# Notebook: an antibody Fv against a SiaC family phosphoprotein domain

## The surface and the starting design

The surface covered by this binder combined a helix rich in acidic side chains, a neighbouring basic spot, and an edge of strand and loop with more hydrophobic character. It belongs to a SiaC family regulatory phosphoprotein domain-containing protein from Cytophagales. The binder was an antibody Fv, a heavy-chain variable domain paired with a light-chain one. Everything below, structures and outcomes alike, was computed; no binding was measured.

Target sequence: MNDLSIKGYACSPTVYFNDQTGELTLDGEYYQEYDVAFFKPVYDWLDGYLRKKGRKITVNLKLSHLNSSARRRIDQILECLQDYHTSHKGKVMVKWFYFDTDTKEEGIELAETFNNLPIHVLPV

Starting binder, heavy-chain then light-chain: VH: EVKLEESGGGLVQPGGSMKLSCVASRFIFYQFYLNWVRQSPEKGLEWVAQIKDKEDGYATHYAESVKGRFTISRDDSKSSVYLQMNNLRAEDTGIYYCTGTTGANWGQGTLVTVSA VL: DIVMTQAAPSVPVTPGESVSISCRSSKSLVNKNGDIKLYWFLQRPGQSPQLLIYRASFRASGVPDRFSGSGSGTAFTLRISRVEAEDVGVYYCMQTLQNSSTFGAGTKLELK

Folding the sequences together gives this model.
Amino acid sequence: MNDLSIKGYACSPTVYFNDQTGELTLDGEYYQEYDVAFFKPVYDWLDGYLRKKGRKITVNLKLSHLNSSARRRIDQILECLQDYHTSHKGKVMVKWFYFDTDTKEEGIELAETFNNLPIHVLPV
Amino acid sequence: EVKLEESGGGLVQPGGSMKLSCVASRFIFYQFYLNWVRQSPEKGLEWVAQIKDKEDGYATHYAESVKGRFTISRDDSKSSVYLQMNNLRAEDTGIYYCTGTTGANWGQGTLVTVSA
Amino acid sequence: DIVMTQAAPSVPVTPGESVSISCRSSKSLVNKNGDIKLYWFLQRPGQSPQLLIYRASFRASGVPDRFSGSGSGTAFTLRISRVEAEDVGVYYCMQTLQNSSTFGAGTKLELK
């Protein structure tokens, strides 16, 4: 399958998912409402990518200003990655990048919530 | 899954001292803030203390009811958080849990009884 | 300190009914990013507390969808639709807005 590349807008992040390296990046603010047109390609690519066993995946999350809808979308991504990791189909590492106290604490909360997924909370 | 195990509780006289320990496993321990929360039948759940990570200077915060008597500390190399409790009072009696910031993970607790 | 108030110390319920548990804070729990730092826990008899709801409205992993949270600012509600026997226990709200946390006094859900 091919890489996924979506250019970000003011309220949705830039997406770059690299099929060859397994590096999956979301970067930017994410508070778009009615985001099906944005999110569906993202989730569908990931769902297809995870059908193959043995992948080594690194997820880079450089996100801020998540509203309730956007957080639910991130949770959906992390749920399928956690299942992939814990079922031993492949290996997943998540990196949450923060630039202030609030984004750091959001990353800590994600790491506590998805406790079977290695989520590293790192400064930019 | 994350496992938190508290230990060090027991019976102690008023004015005495006790040190609690909590060991974490399957946790990227060094990046989390750690908390002690206690529970009694009279007060329910009561937050006691927090210690932040190394990047935040291991900053500590305490409930007013324990300031000056309790000290929280951590050892990241042992994935452990501690609570040194001094000048204990009857109202400190309860089950002591260690948790992260959100309470997504709790241990089984260790009982502290302060009684003459 | 931010004071958390759960006005009802207990709520009797019949299985299959819906119930709401209220929590109020002495200060707004919204941080600079618009996140609501309000959490709900259930403690069943003889067990450690269990996280039900984080950030006022998000269900924790494994929590049935009959649990829902709502509210903003200083007033919050946990709703349990179609209560089951396993929902019996004490429900606590907790805030984590600043460098400290505080819990409400708890609301005990009892079968009538």
């Amino acid at each position: 399958m091919n890489d996924l590349s979506i250019k970000g807008y003011a309220c949705s992040p830039t997406v770059y998912f690299n099929d060859q390296t397994g590096e999956l990046t979301l970067d930017g603010e994410y508070y778009q409402e009615y985001d099906v047109a944005f999110f569906k390609p993202v989730y569908d690519w990931l769902d297809g990518y995870l059908r193959k066993k043995g992948r080594k995946i690194t997820v880079n999350l450089k996100l801020s200003h998540l509203n309730s809808s956007a957080r639910r979308r991130i949770d959906q991504i992390l749920e399928c990655l956690q299942d992939y990791h814990t079922s031993h189909k492949g290996k997943v590492m998540v990196k949450w990048f923060y630039f202030d106290t609030d984004t750091k604490e959001e990353g800590i909360e994600l790491a506590e919530t998805f406790n079977n997924l290695p989520i590293h909370v790192l400064p930019v | 899954e994350v496992k938190l195990e508290e230990s060090g509780g027991g019976l102690v006289q008023p004015g005495g001292s006790m040190k609690l320990s909590c060991v974490a496993s399957r946790f990227i321990f060094y990046q989390f803030y750690l908390n002690w929360v206690r529970q009694s039948p009279e007060k329910g759940l009561e937050w006691v203390a927090q210690i932040k990570d190394k990047e935040d200077g291991y900053a500590t915060h305490y409930a007013e009811s324990v300031k000056g008597r309790f000290t929280i500390s951590r050892d990241d190399s042992k994935s452990s958080v501690y609570l040194q409790m001094n000048n204990l009072r009857a109202e400190d009696t309860g089950i002591y849990y260690c948790t992260g910031t959100t309470g997504a993970n709790w241990g089984q607790g260790t009982l502290v009884t302060v009684s003459a | 300190d931010i004071v958390m108030t759960q006005a009802a110390p207990s709520v009797p319920v019949t299985p299959g009914e819906s119930v709401s548990i209220s929590c109020r804070s002495s200060k707004s729990l919204v941080n600079k990013n618009g996140d609501i730092k309000l959490y709900w826990f259930l403690q069943r008899p003889g067990q450690s507390p269990q996280l039900l709801i984080y950030r006022a409205s998000f269900r924790a992993s494994g929590v049935p969808d009959r649990f829902s949270g709502s509210g903003s600012g200083t007033a919050f509600t946990l709703r349990i639709s179609r209560v089951e026997a396993e929902d019996v226990g004490v429900y606590y709200c907790m805030q984590t807005l600043q460098n400290s946390s505080t819990f409400g006094a708890g609301t005990k859900l009892e079968l009538k």

Residues are numbered sequentially along each chain, not by an antibody scheme.

The heavy-chain covered two regions of the target. In its first loop, I28 lay against target P118 and H120, Q31 hydrogen-bonded to the backbone of target I119 and V121, and F32 sat over target I108, A111 and E112. In its second loop, D53, E55 and D56 formed salt bridges with target K104. The third loop ran beside target E109 and E112. The light-chain approached the same acidic helix from the other side: Y39 hydrogen-bonded to target E109, R55 paired with that residue while also lying near target R71, and F58 contacted target S68 and R71.

In each trial, changes were made to the parent, meaning the best design so far.

## Trial 1: light-chain D35→N

D35 sat in the first light-chain loop, where its negative charge lay close to that of target E106. The change to asparagine kept a similar size but removed the charge.

The variant outperformed the starting design in silico and became the parent. N35 made only slight contact with target L66 and E106, and light-chain Y39 and F58 each lost a packing contact, with target E109 and S68 respectively. The likely reason for the predicted gain is relief of repulsion between two acids.

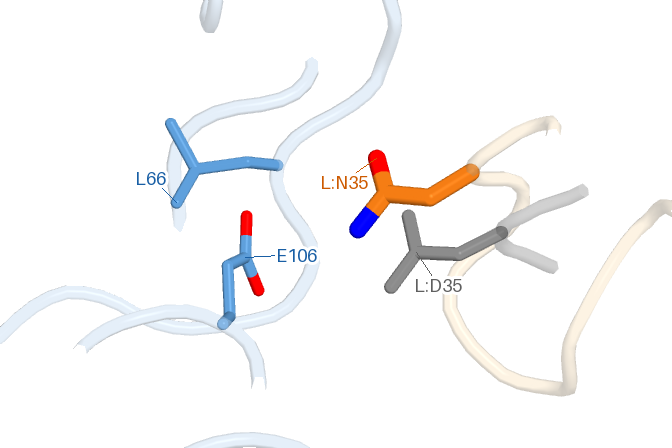
Light-chain D35→N beside target L66 and E106, with the old side chain in gray, the new one in orange and the target's residues in blue. Each close-up shows one of several predicted models, with close polar atoms joined by dashes; a bond that most other predictions lack is treated as absent in the text.

## Trial 2: light-chain N99→L

N99, in the third light-chain loop, had no lasting contact with the target. Leucine replaced its polar side chain with a hydrophobic one.

No real difference in affinity was predicted, and the parent stayed in place. L99 found no steady target contact either, which probably explains the flat result.

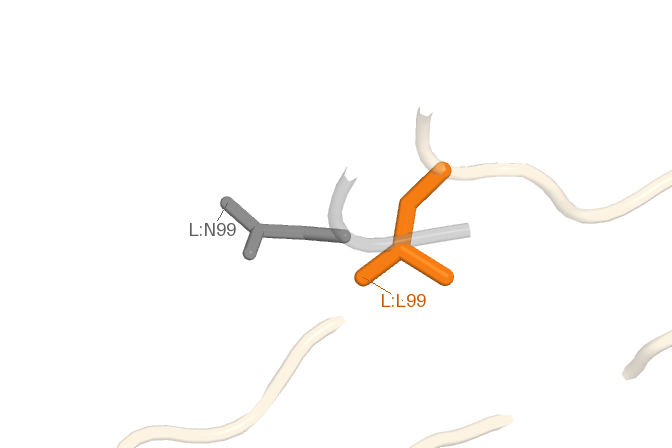
Light-chain N99→L, with no target residue close enough to be drawn.

## Trial 3: heavy-chain I28→T

I28, in the first heavy-chain loop, rested against target P118 and H120. Threonine is smaller and more polar.

This change was expected to reduce affinity, so the parent was kept. T28 gained a side-chain hydrogen bond to the backbone of target I119 and still touched H120, but its own contact with P118 was gone. Neighbouring heavy-chain F27 moved into contact with target N116, L117 and P118. Elsewhere, heavy-chain N105 lost its hydrogen bond to target N115, and light-chain Y54 lost its contacts with target D75 and T113. The smaller hydrophobic surface of threonine may account for the loss, the new hydrogen bond not making up for it.

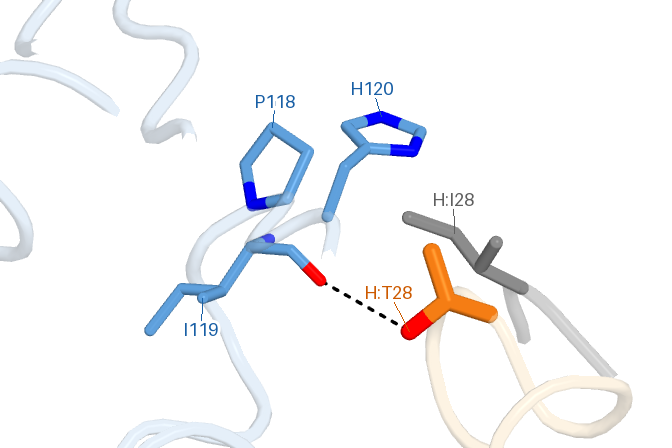
Heavy-chain I28→T beside target P118, I119 and H120.

## Trial 4: light-chain S61→H

S61, in the second light-chain loop, lay at the margin of the interface, with only a passing contact to target Q82. Histidine brought a larger, aromatic side chain.

The prediction was neutral, and the parent carried on unchanged. H61 came near target Q82, D83 and T113 but held none of them firmly, so the added size probably bought little.

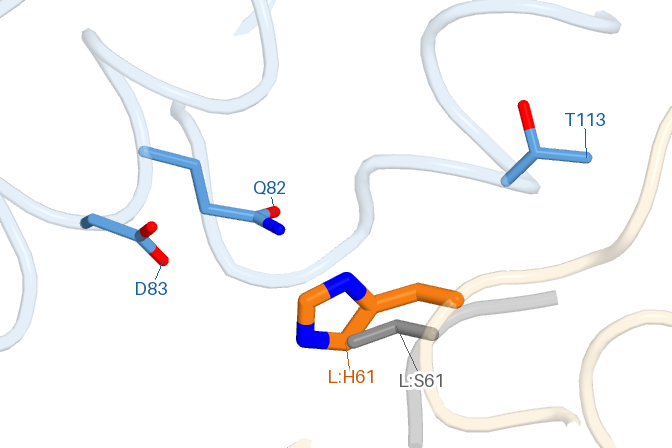
Light-chain S61→H beside target Q82, D83 and T113.

## Trial 5: light-chain R55→K

R55, also in the second light-chain loop, lay against target R71 in the parent, a contact between like charges. Lysine preserved the positive charge on a differently shaped side chain.

In silico the two designs were level, and the parent was retained. K55 stayed near R71, touched target E109 and formed a salt bridge with target E106. Light-chain Y39 and F58 also regained contacts with target E109 and S68. Since both side chains are positive, both probably suit this acidic neighbourhood about equally.

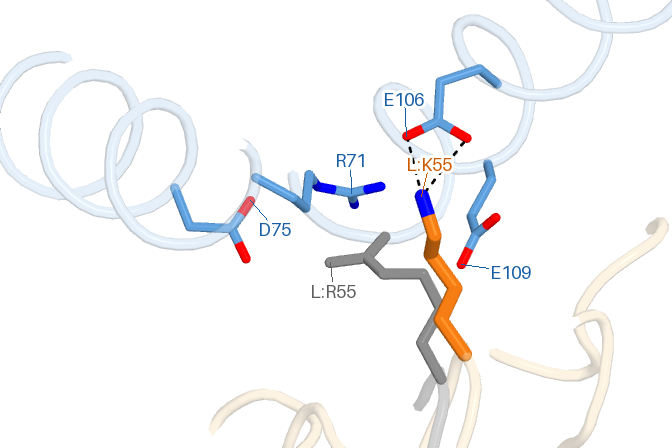
Light-chain R55→K beside target R71, D75, E106 and E109.

## Trial 6: heavy-chain T101→V and T102→I, light-chain N33→Y

Three changes were made together. In the third heavy-chain loop, T101 hydrogen-bonded through its backbone to target E112, while T102 contacted target E109 and E112 and hydrogen-bonded to E112 through both backbone and side chain. In the first light-chain loop, N33 touched target D102 and hydrogen-bonded to E106.

Together they left predicted affinity about where it was, and none was carried forward. V101 and I102 kept their backbone hydrogen bonds, but I102 gave up the side-chain one. Y33 reached target H65, D102 and T103 and hydrogen-bonded to D100, losing the bond to E106. Gains and losses may have offset one another, though the trial cannot separate the three effects.

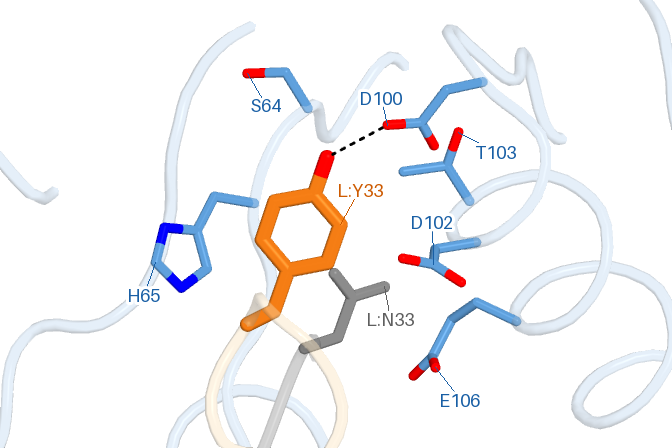
Light-chain N33→Y beside target S64, H65, D100, D102, T103 and E106.

## Trial 7: heavy-chain F32→H

F32, in the first heavy-chain loop, lay over target I108, A111 and E112. Histidine kept an aromatic ring but made it smaller and more polar.

The change was predicted to be neutral, and the parent remained. H32 held on to A111 only, while heavy-chain E1 gained a backbone hydrogen bond to target N116 and light-chain F58 touched S68. Keeping an aromatic ring may have been enough here, although the lost contacts alone would have suggested a poorer result.

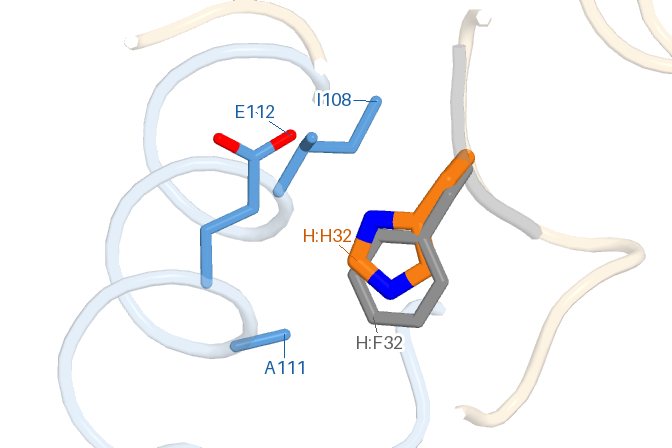
Heavy-chain F32→H beside target I108, A111 and E112.

## Trial 8: heavy-chain T102→I, light-chain N33→Y and A60→Y

Two changes from Trial 6 returned, without T101→V and with A60→Y added. T102 and N33 had the contacts described there; A60, in the second light-chain loop, had no steady target contact.

This combination was expected to enhance affinity, and all three changes entered the parent. I102 contacted target E109, E112 and T113, Y33 lay against H65 and D102, and Y60 touched T113 and hydrogen-bonded to N115. Heavy-chain K52 also formed a salt bridge with target E105, and G103 and A104 gained backbone hydrogen bonds to E112. The larger side chains probably covered more of the target, but the gain belongs to the set, not to any one member.

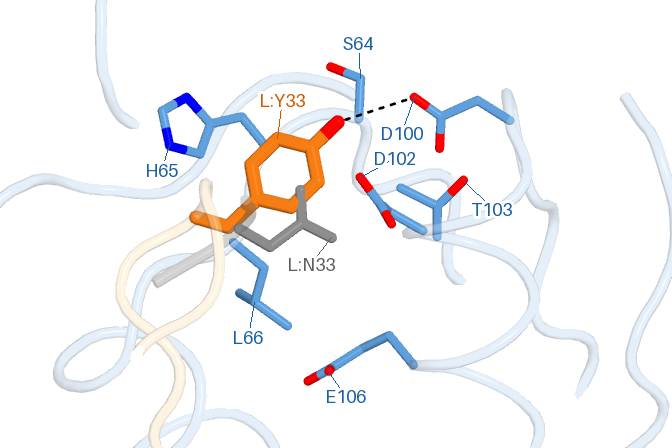
Light-chain N33→Y beside target S64, H65, L66, D100, D102, T103 and E106.

## Trial 9: heavy-chain T101→V, light-chain N31→D

T101 touched target E109 and hydrogen-bonded through its backbone to E112. N31, in the first light-chain loop, had no steady target contact. Valine removed a hydroxyl group; aspartate added a negative charge.

The pair outperformed the parent in silico and replaced it. V101 kept the backbone hydrogen bond but not the contact with E109, and D31 still touched nothing steadily. Around them, light-chain Y33 gained a hydrogen bond to target D102, N35 touched N67, and R55 formed a salt bridge with E109 while leaving R71; K32 lost its packing against D102. The direct contacts do not explain the gain, nor show which change mattered.

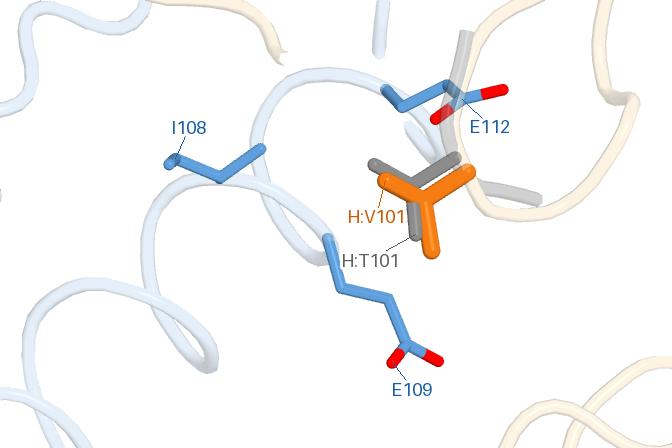
Heavy-chain T101→V beside target I108, E109 and E112.

## Trial 10: heavy-chain F32→V, light-chain I36→V and R55→P

F32 again covered target I108, A111 and E112. R55 now formed salt bridges with target E106 and E109, still near R71, and I36 had no steady target contact. The changes removed an aromatic ring, trimmed an aliphatic side chain and replaced a positive charge with proline.

A large predicted loss followed, and the parent was kept. V32 had no steady target contact, P55 came only marginally near target D75, and V36 remained without contact. Losing both the ring and the charge is a plausible cause, but their shares cannot be separated.

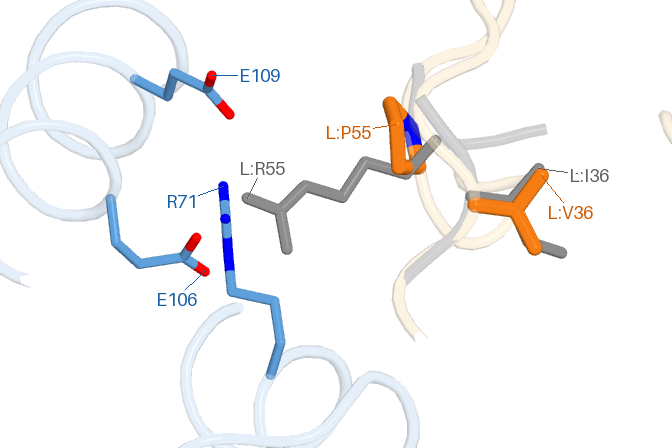
Light-chain R55→P and I36→V beside target R71, E106 and E109.

## Trial 11: heavy-chain I102→T, light-chain Y33→N

This trial restored the starting residues at two positions. I102 contacted target E109, E112 and T113 and hydrogen-bonded through its backbone to E112; Y33 contacted H65 and D102, with a hydrogen bond to the latter.

The double change underperformed in silico, leaving the parent as it was. T102 regained its side-chain hydrogen bond to E112 but lost T113, and N33 kept only H65. The backbone hydrogen bonds from heavy-chain G103 and A104 to E112 also disappeared. Smaller side chains probably left less of the target covered, with the two contributions unresolved.

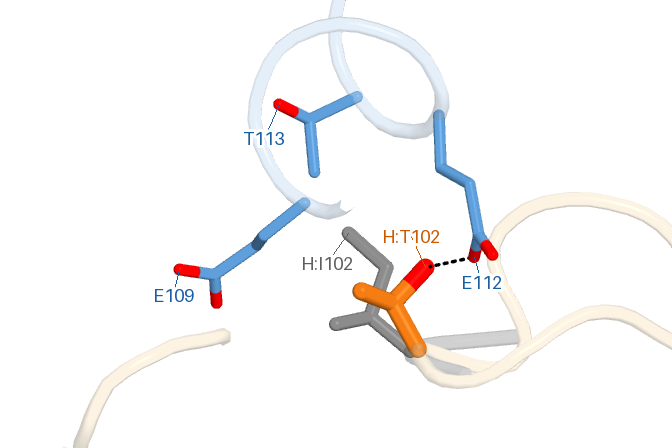
Heavy-chain I102→T beside target E109, E112 and T113.

## Trial 12: heavy-chain G100→Y and A104→R

Both positions lay in the third heavy-chain loop. G100 grazed target E112, while A104 touched it and formed a backbone hydrogen bond to it. Both replacements were much larger, and arginine added a positive charge.

The pair was expected to reduce affinity, and the parent stayed. Y100 did contact E112, and R104 kept the contacts of A104, yet no salt bridge to E112 appeared. Heavy-chain N105 lost its hydrogen bond to target N115, as did light-chain Y33 with D102. The added bulk may have disturbed neighbouring contacts.

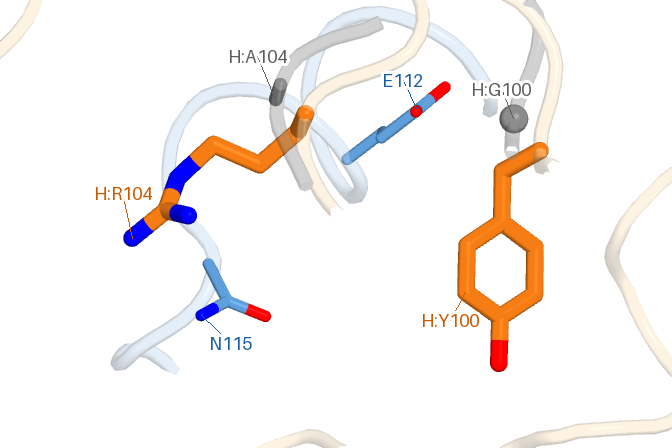
Heavy-chain A104→R and G100→Y beside target E112 and N115.

## Trial 13: heavy-chain Y30→H, light-chain I36→F

Y30, in the first heavy-chain loop, made only slight contact with target H120; I36, in the first light-chain loop, made none that lasted. Both changes altered side-chain size.

Predicted affinity was essentially unmoved, and the parent was not replaced. Neither H30 nor F36 had a steady target contact, in keeping with positions that contribute little directly.

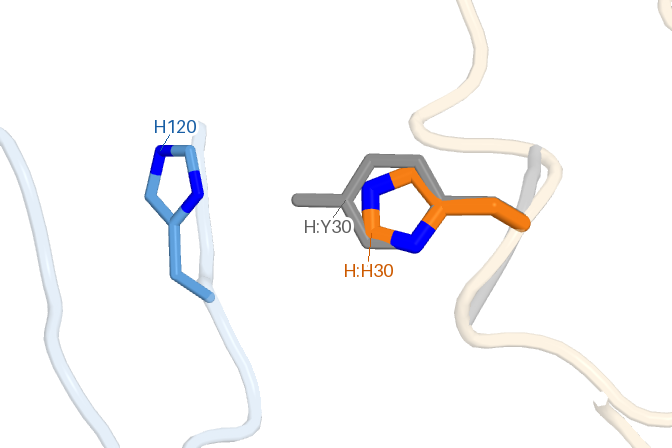
Heavy-chain Y30→H beside target H120.

## Trial 14: heavy-chain F32→D

F32 still lay over target I108, A111 and E112. Aspartate replaced its ring with a small, negatively charged side chain.

A large loss was predicted, and the parent stood. D32 lost all three packing contacts and placed its charge near that of E112. Heavy-chain I28 also lost contact with H120, while light-chain Y60 gained a hydrogen bond to N115. Lost hydrophobic cover and repulsion between acids together offer a likely reason.

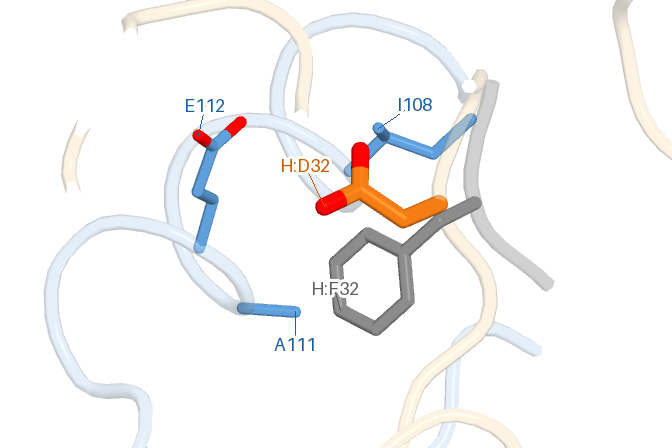
Heavy-chain F32→D beside target I108, A111 and E112.

## The final design

The best design was the parent established in Trial 9. It carried heavy-chain T101→V and T102→I, with light-chain N31→D, N33→Y, D35→N and A60→Y, and was predicted to bind far better than the start.

Final binder, heavy-chain then light-chain: VH: EVKLEESGGGLVQPGGSMKLSCVASRFIFYQFYLNWVRQSPEKGLEWVAQIKDKEDGYATHYAESVKGRFTISRDDSKSSVYLQMNNLRAEDTGIYYCTGVIGANWGQGTLVTVSA VL: DIVMTQAAPSVPVTPGESVSISCRSSKSLVDKYGNIKLYWFLQRPGQSPQLLIYRASFRYSGVPDRFSGSGSGTAFTLRISRVEAEDVGVYYCMQTLQNSSTFGAGTKLELK

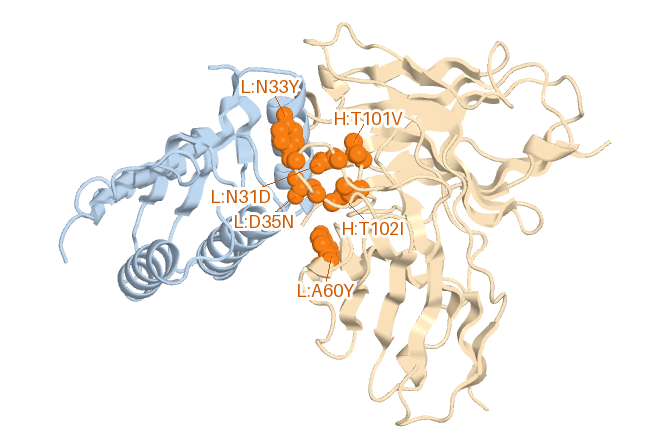
The whole final complex, with the target in pale blue, the binder in pale orange and the side chains that differ from the start as orange spheres.

## What this target wants from a binder

The predictions favored an aromatic side chain at heavy-chain 32, over target I108, A111 and E112. Phenylalanine and histidine ranked alike, aspartate alone was far worse, and valine appeared only within a poor combination. At heavy-chain 28, isoleucine was favored over threonine against target P118 and H120.

Charge needed matching to each patch. Around target E106 and E109, a positive side chain suited light-chain 55, where arginine and lysine were equivalent; proline there was tried only alongside other changes. At light-chain 35, neutral asparagine was favored over aspartate. Near target K104, heavy-chain D53, E55 and D56 kept their salt bridges in the final model, which argues for retaining acids there, though none was tested.

Isoleucine at heavy-chain 102 and tyrosine at light-chain 33 were favored as a pair over threonine and asparagine, but their separate worth is unknown. Tyrosine at light-chain 60, valine at heavy-chain 101 and aspartate at light-chain 31 also arrived only in combinations. The predictions advised against adding acids beside the acidic helix, and against placing large side chains at heavy-chain 100 and 104 together. They promised little from light-chain 61 or 99, where the replacements tried found no firm hold on the target.